The target is a bacterial SnoaL-like domain-containing protein.

Target sequence: MLDAEKRALIERYVRAYNDFNVDAMLATLAPDIRFENYAGEQLTVDSDGIDAFRRLAEQAAAHFRQREQRLLSVSIGPKAALTRVAYRGVLAGPSGDYRSGTVIELEGTTEFTFASGLIAKIVDCS

Starting nanobody binder, numbered sequentially along the chain: EVQLVESGGGLVQAGDSLRLSCTASGRTSSIYFTAWFRQAPGKEREFVSVISSSNGGTDYADSVRGRFSISADSAKNTVYLQMNSLKPEDTAVYYCAVALNYLPLALVKLGIGLHWGQGTQVTVSS

Structure prediction before any mutation:
């Protein structure tokens, strides 16, 4: 894949995320997509395959009535791309000490690995 | 429909150890994360530790890292928090909480998307 193609694929994924369009997110992913979430150096969640990813994506989306990933930087290498991301979400309902409609803001990084013209691995770190 | 019962709190001296237990009942197969939070008098509820049901991955607040250890006994639907080298600043009500729907761990650590227990008091005197 050319660097421009890798960037375009990441932008499609992020746009789909922001539009709550899980089907469009999945269209950017390989059928054997690997997802990992790290807290520091500790792997805390992982999944294999498009069906498992869909379930996680749908559950995560249900917490918010508005959400946005904004790409702060994109660094494209030969086998992977690393992004810094600003997350903003508006809670769909009350949650612990938070009221419905509370705005949550975080920053994190996401690594994308590519195969066969698709995203083959996503690693989220926060 | 998950019920959480915390136990193991009490009054101890600085330097002592305690083990807290959180036993879950009901639809426990839906649990993605089990976490401990604490609330000291006049302070906001804060993250202490979390364990993943899917892969056993753990994380800790910096203030407790190296002193506290989280573990699970899935046969008993019970998560433990081993608290060693207790300090007066560890005095708080400790809450068990579970995530029944997936969301990124960074949000869980903020207390979002959790179902809460009633809490158990830990008091550490100097």
């Amino acid at each position: 894949m050319l660097d421009a193609e890798k960037r375009a694929l990441i932008e499609r994924y992020v746009r789909a995320y922001n539009d709550f369009n899980v089907d469009a997110m999945l269209a950017t992913l390989a059928p054997d997509i690997r997802f990992e979430n790290y807290a520091g150096e500790q792997l805390t969640v992982d999944s294999d395959g498009i069906d498992a990813f869909r379930r996680l994506a749908e559950q995560a989306a249900a917490h918010f009535r508005q959400r946005e990933q904004r790409l702060l930087s994109v660094s494209i290498g030969p086998k992977a791309a690393l992004t810094r991301v600003a997350y903003r979400g508006v809670l769909a309902g009350p949650s612990g000490d938070y009221r419905s409609g509370t705005v949550i803001e975080l920053e994190g990084t996401t690594e994308f690995t590519f195969a066969s013209g698709l995203i083959a691995k996503i690693v989220d770190c926060s | 429909e998950v019920q959480l019962v915390e136990s193991g709190g009490g009054l101890v001296q600085a330097g002592d150890s305690l083990r807290l237990s959180c036993t879950a009942s009901g639809r426990t197969s839906s649990i993605y994360f089990t976490a401990w939070f604490r609330q000291a008098p006049g302070k906001e509820r804060e993250f202490v530790s979390v364990i993943s049901s899917s892969n056993g991955g753990t994380d800790y607040a910096d203030s407790v890292r190296g002193r506290f250890s989280i573990s699970a006994d899935s046969a008993k639907n019970t998560v433990y928090l081993q608290m060693n080298s207790l300090k007066p600043e560890d005095t708080a009500v400790y809450y068990c909480a579970v995530a029944l729907n997936y969301l990124p761990l960074a949000l869980v650590k903020l207390g979002i998307g959790l179902h809460w227990g009633q809490g158990t008091q830990v008091t550490v005197s100097s």

All structures here are computed models, so every effect on binding is a prediction and not a measurement.

The first mutant combines G57N, Y102F and K109R, and ranks far lower than the starting design. Originally, binder Tyr102 in CDR3 lies against target Phe35, Val45, Leu56, Gln59 and Ala60, whereas Gly57 only grazes the target and Lys109 makes no stable contact. The mutant cannot be placed reliably, and no single swap can be blamed.

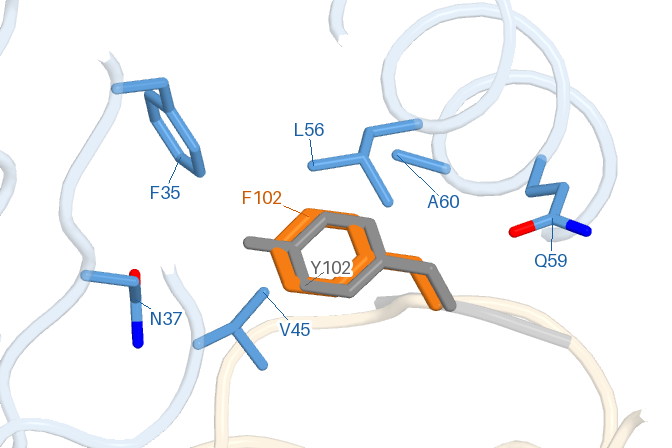
Y102F beside target Phe35, Asn37, Val45, Leu56, Gln59 and Ala60, with the old side chain gray, the new one orange and target residues blue. In every panel, a dashed line is a polar contact in that particular model; the text follows the consensus of the predictions, so the two can differ.

With A106G, the modelled interface deteriorates. Binder Ala106 in CDR3 sits at the fringe of target Leu106 and Ser126, and glycine adds a backbone hydrogen bond to Ser126. That gain does not explain the decline, though greater loop flexibility might.

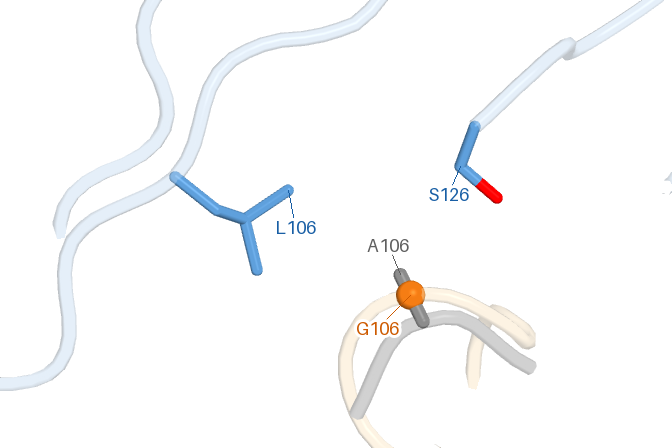
A106G near target Leu106 and Ser126.

Together, N55G, L110V and G111S come out far behind in the prediction. In the starting binder, Asn55 rests on target Thr44, Leu110 meets target Leu106 and bonds through its backbone to Tyr98, and Gly111 skims the target loop at Ser95 and Gly96. The mutant has no dependable placement, so the individual effects are unknown.

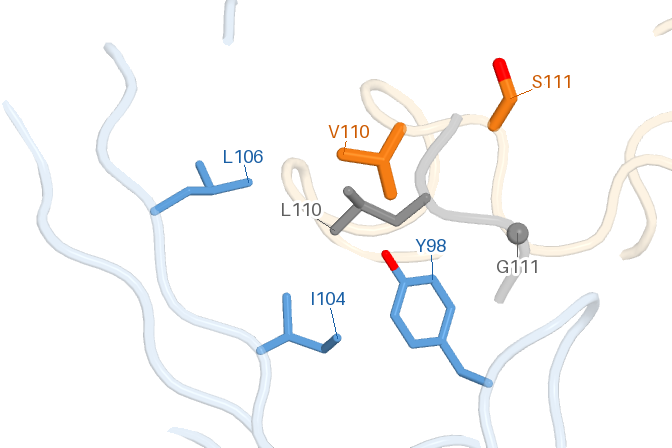
L110V and G111S near target Tyr98, Ile104 and Leu106.

N101T, in CDR3, is computed to be favorable. Threonine retains asparagine's contact with target Gln59 and adds a hydrogen bond to His63 on the same helix, while the backbone of binder Tyr102 gives up its bond to that histidine. The short hydroxyl side chain may be the better-placed partner. This mutant becomes the current lead.

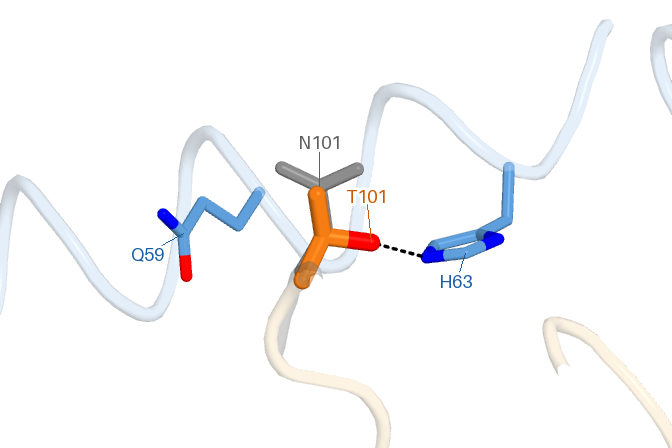
N101T beside target Gln59 and His63.

A106R is inferior to the current lead by the score. Arginine lies against target Leu106 and Ser126, which alanine only brushes, and binder Trp116 gains contact with target Gly96. The added contacts leave the result unexplained, but confining a long, charged side chain here may cost more than it returns.

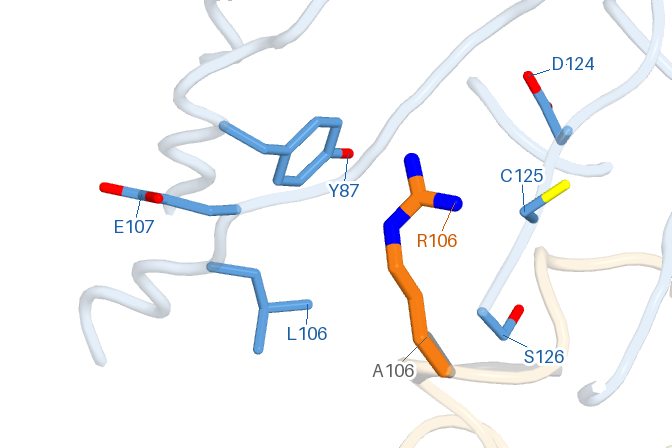
A106R among target Tyr87, Leu106, Glu107, Asp124, Cys125 and Ser126.

The mutant carrying Y32W, L110V and G113I ranks far lower. In CDR1, Trp32 stays on target Leu56 but loses tyrosine's packing and hydrogen bond with Gln59. The shorter Val110 no longer reaches target Leu106, and Ile113 adds contact with His63. The binder also shifts, its Thr101 and Leu103 losing their packing against the target helix. Any of the swaps could contribute.

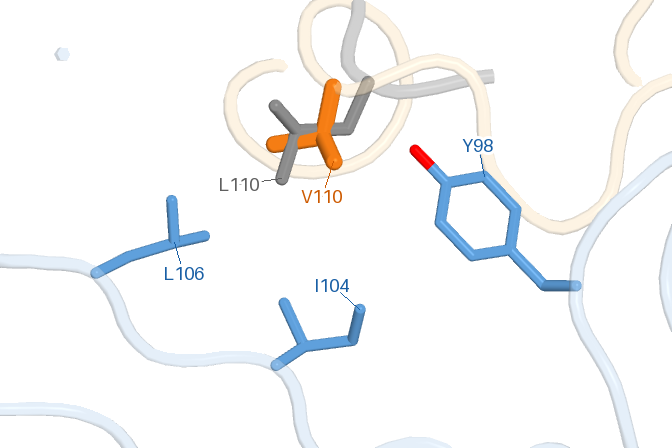
L110V near target Tyr98, Ile104 and Leu106.

Combining F33M, D59I and G113H is computed to be strongly unfavorable. These swaps replace the binder's aromatic ring on target Thr44 and Val45, its aspartate against target Ala39, and the glycine whose backbone bonds to target Ser95. The resulting complex is too uncertain to show which change matters.

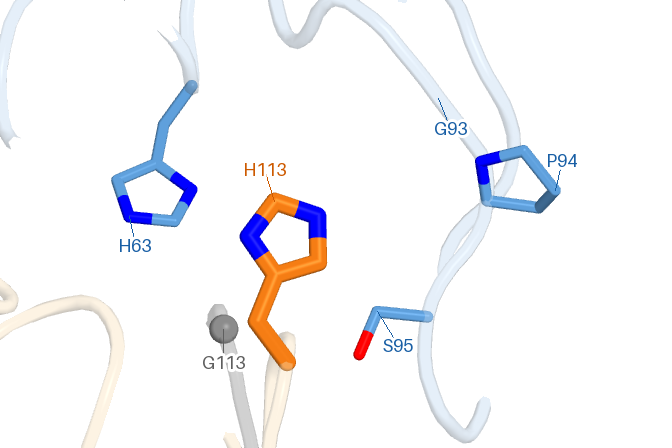
G113H near target His63, Gly93, Pro94 and Ser95.

Under L103E, the modelled interface deteriorates sharply. Glutamate touches target His63 as leucine does, and binder Leu105 gains contact with target Ala39, but binder Leu107 comes away from target Leu106. A carboxylate is costly to shield from water and may unsettle this largely nonpolar stretch of CDR3.

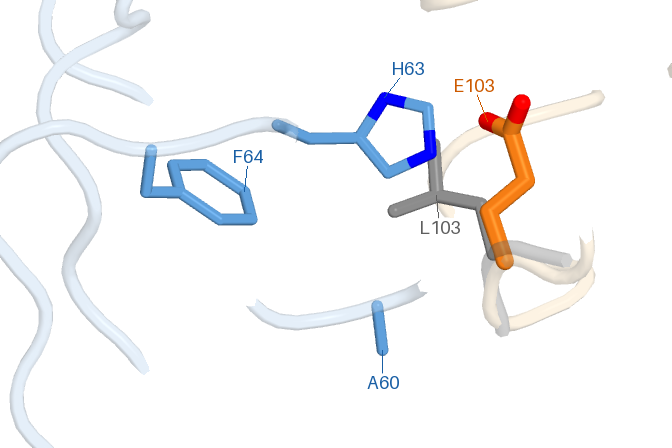
L103E beside target Ala60, His63 and Phe64.

L105G ranks about level with the current lead, which is retained. The backbone hydrogen bond to target Asn37 survives, while both this position and binder Asn55 lose contact with target Thr44. Leucine's side chain therefore seems to contribute little overall.

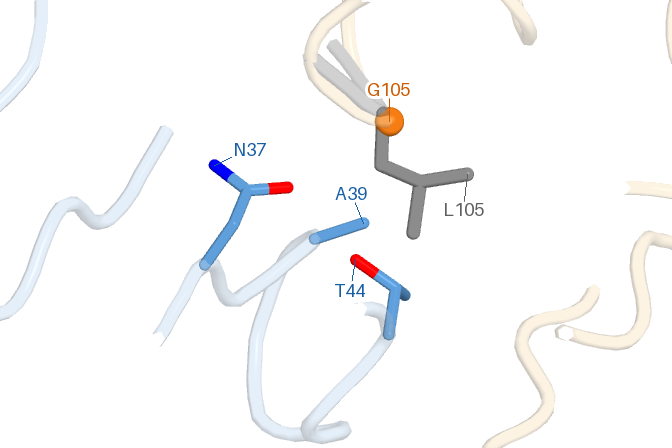
L105G near target Asn37, Ala39 and Thr44.

Y102M is far inferior by the score. The binder's tyrosine ring spans target Phe35 and Val45 on the strands and Leu56, Gln59 and Ala60 on the helix, but with methionine no trustworthy binding position emerges. A flexible chain probably cannot replace a broad, rigid ring in this mostly hydrophobic site.

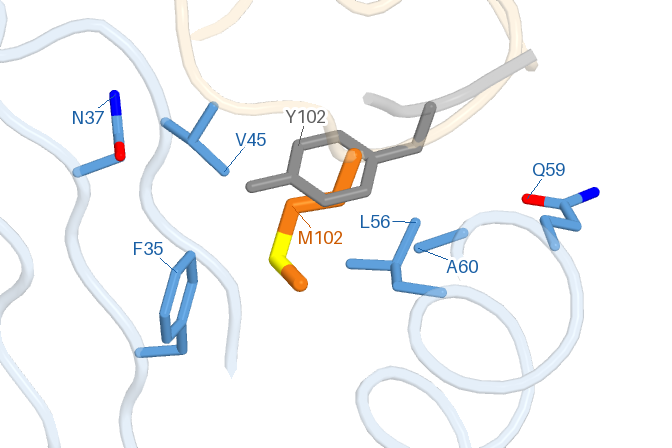
Y102M among target Phe35, Asn37, Val45, Leu56, Gln59 and Ala60.

Y102F on its own comes out behind in the prediction. Phenylalanine preserves the ring's contacts and the backbone bond to target Gln59, and even gains a backbone bond to Ala60. The contacts do not account for the drop, although the only chemical change is removal of the hydroxyl.

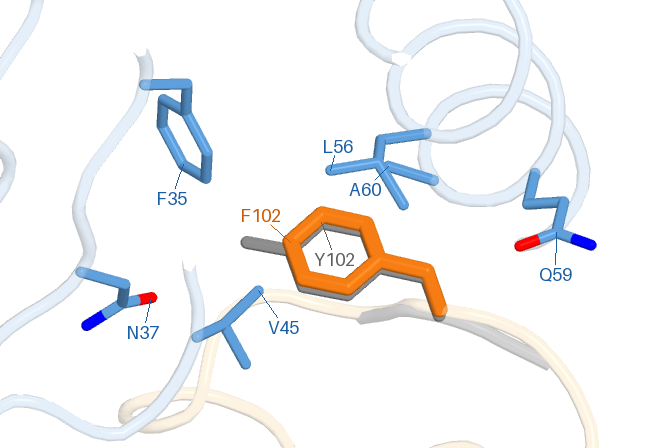
Y102F among target Phe35, Asn37, Val45, Leu56, Gln59 and Ala60.

The L107K mutant ranks far lower. Binder Leu107 in CDR3 nestles against target Phe64 and Leu106, whereas the lysine version cannot be positioned with confidence. Burying a positive charge against these hydrophobic residues is the likely problem.

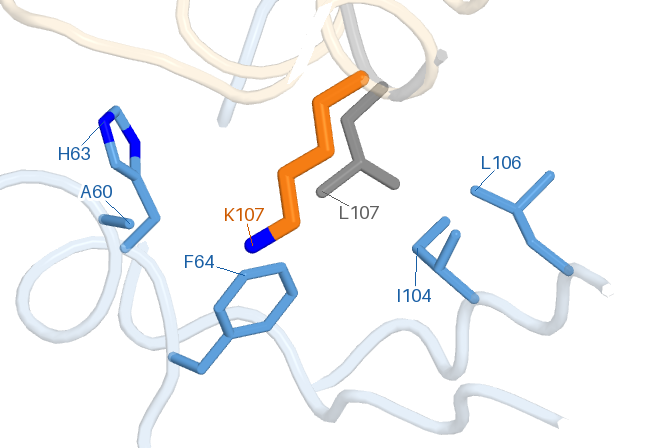
L107K, overlaid on the earlier design's pose, near target Ala60, His63, Phe64, Ile104 and Leu106.

G113H alone is computed to be highly unfavorable. Histidine trades glycine's backbone bond to target Ser95 for hydrogen bonds to His63 and the Ala92 backbone. Despite some other gains, binder Leu110 loses its backbone bond to target Tyr98, binder Leu107 leaves target Leu106, and the salt bridge between framework Arg45 and target Asp97 breaks. A bulky side chain here appears to disturb the fit along the target loop.

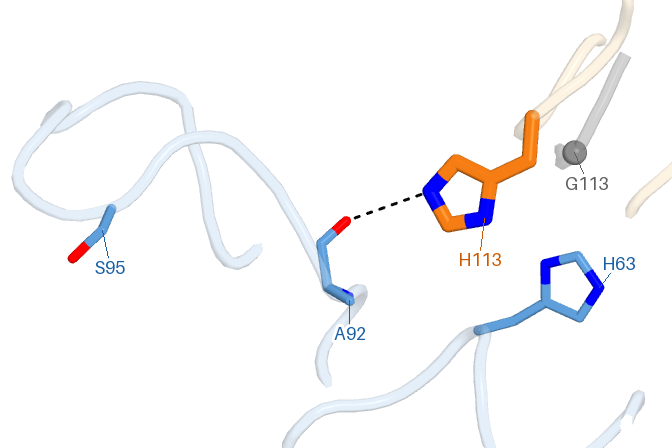
G113H beside target His63, Ala92 and Ser95.

With L105I, the modelled interface improves. Isoleucine keeps the backbone bond to target Asn37 and leans on Ala39 instead of Thr44. Binder Tyr102 gains a hydrogen bond to Asn37, and the backbone of binder Thr58 gains one to target Gln42. Since glycine is tolerated here, the benefit may come from the branched side chain settling neighboring residues more than from nonpolar bulk. The current lead now carries N101T and L105I.

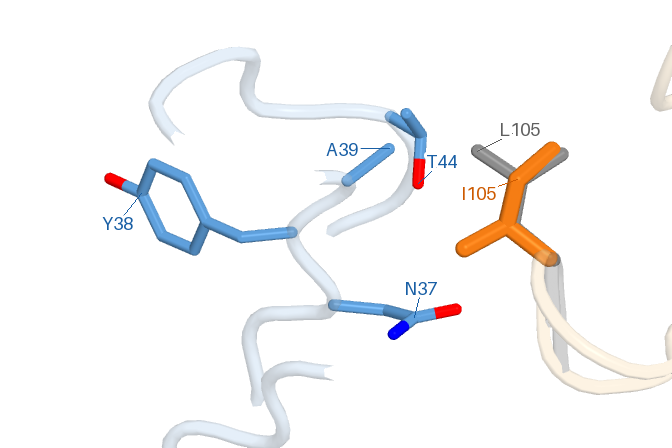
L105I near target Asn37, Tyr38, Ala39 and Thr44.

In this background, A106G comes out roughly even in the prediction and is not adopted. Glycine again bonds through its backbone to target Ser126. Binder Ser54 gains a bond to the target Thr44 backbone, while binder Leu110 loses contact with target Leu106. These changes may offset each other, and the swap's effect seems to depend on the surrounding sequence.

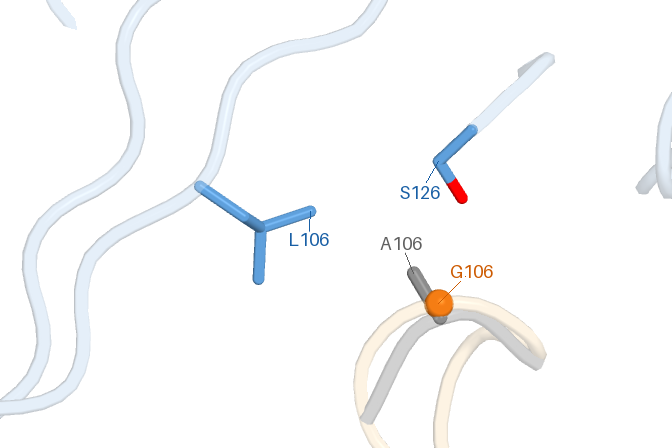
A106G near target Leu106 and Ser126.

The mutant with F33Y, L103V and P104G is superior by the score. In CDR1, Tyr33 keeps phenylalanine's packing against target Thr44 and Val45 and adds a hydrogen bond to Thr44. Val103 maintains contact with target His63, and Gly104, like proline, only skirts target Asn37. Binder Asn55 moves its hydrogen bond from the target backbone at Thr44 to that at Val45. The new hydroxyl is a plausible contributor, but no mutant isolates it. All three swaps join the current lead.

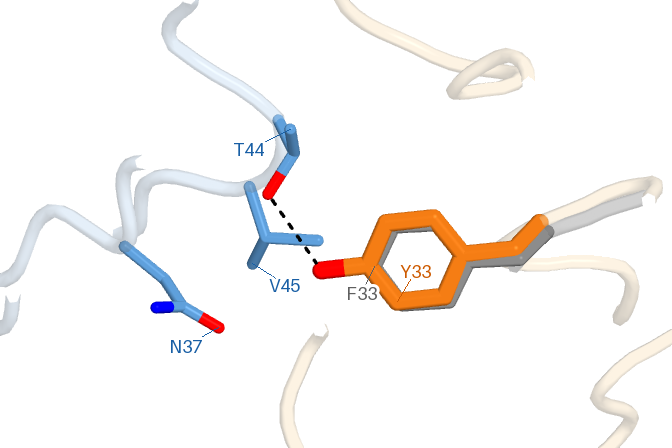
F33Y near target Asn37, Thr44 and Val45.

Y102L comes out far behind in the prediction. The swap removes both the ring lying against target Phe35, Val45, Leu56 and Gln59 and the hydroxyl available to Asn37, and no reliable complex is obtained. As with methionine, hydrophobicity without an aromatic ring appears insufficient.

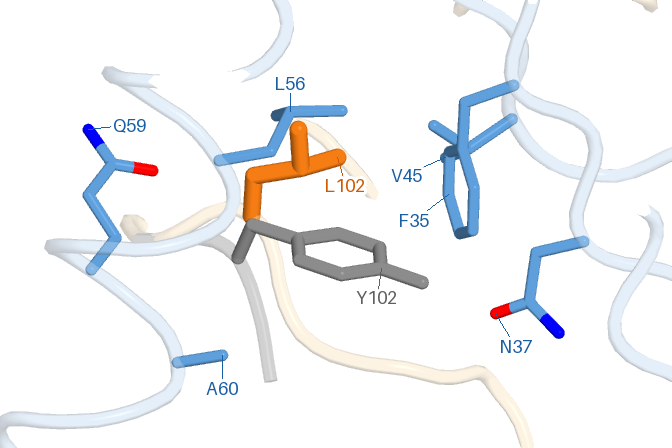
Y102L, overlaid on the earlier design's pose, among target Phe35, Asn37, Val45, Leu56, Gln59 and Ala60.

Y102F, applied to the current lead, ranks lower. Phenylalanine keeps much of the packing and the backbone bonds to target Gln59 and Ala60, but touches Asn37 without hydrogen bonding to it. Binder Thr58 also loses its bond to target Gln42, and CDR2 rearranges its other bonds. The hydroxyl seems useful, although the Asn37 bond cannot be the whole reason, because phenylalanine also trails in the earlier background that lacks it.

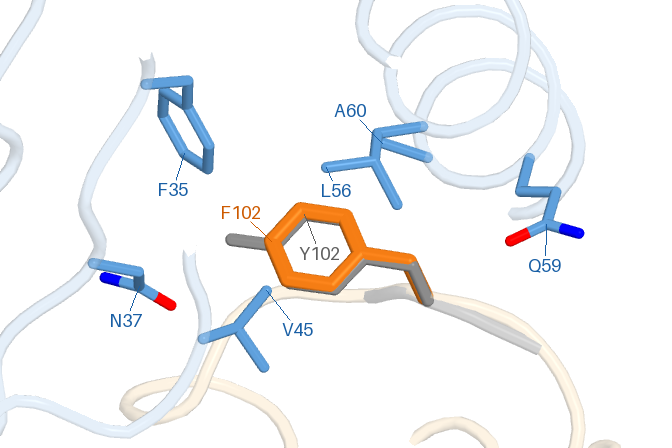
Y102F among target Phe35, Asn37, Val45, Leu56, Gln59 and Ala60.

The best design overall carries F33Y, N101T, L103V, P104G and L105I. It ranks far higher than the starting nanobody, and its interface is predicted with confidence.

Final sequence: EVQLVESGGGLVQAGDSLRLSCTASGRTSSIYYTAWFRQAPGKEREFVSVISSSNGGTDYADSVRGRFSISADSAKNTVYLQMNSLKPEDTAVYYCAVALTYVGIALVKLGIGLHWGQGTQVTVSS

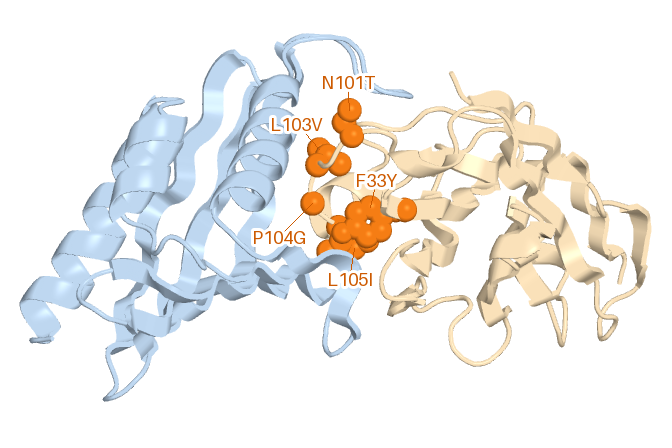
The final complex, with the target pale blue, the binder pale orange and side chains that differ from the start as orange spheres.

The predictions favor a binder that anchors an aromatic ring between the target's strands and helix, among Phe35, Val45, Leu56 and Gln59. Tyrosine at binder position 102 does this best, phenylalanine less well, and methionine or leucine very poorly. Around it, they favor threonine at binder position 101 to bond with target His63, and isoleucine at 105 against target Ala39. Binder Tyr32 and Tyr33 combine packing with hydrogen bonds to target Gln59 and Thr44, respectively, though neither is tested alone.

Further along CDR3, the preferred models keep binder positions 103, 107, 110 and 112 nonpolar, covering target His63, Phe64, Leu91, Tyr98, Ile104 and Leu106. They also keep glycine at 113, with binder backbone bonds to target Ser95 and Tyr98 and a salt bridge from binder Arg45 to target Asp97. The predictions argue against glutamate at binder position 103, arginine at 106, lysine at 107 and histidine at 113, and against extra contacts gained at the expense of the existing fit.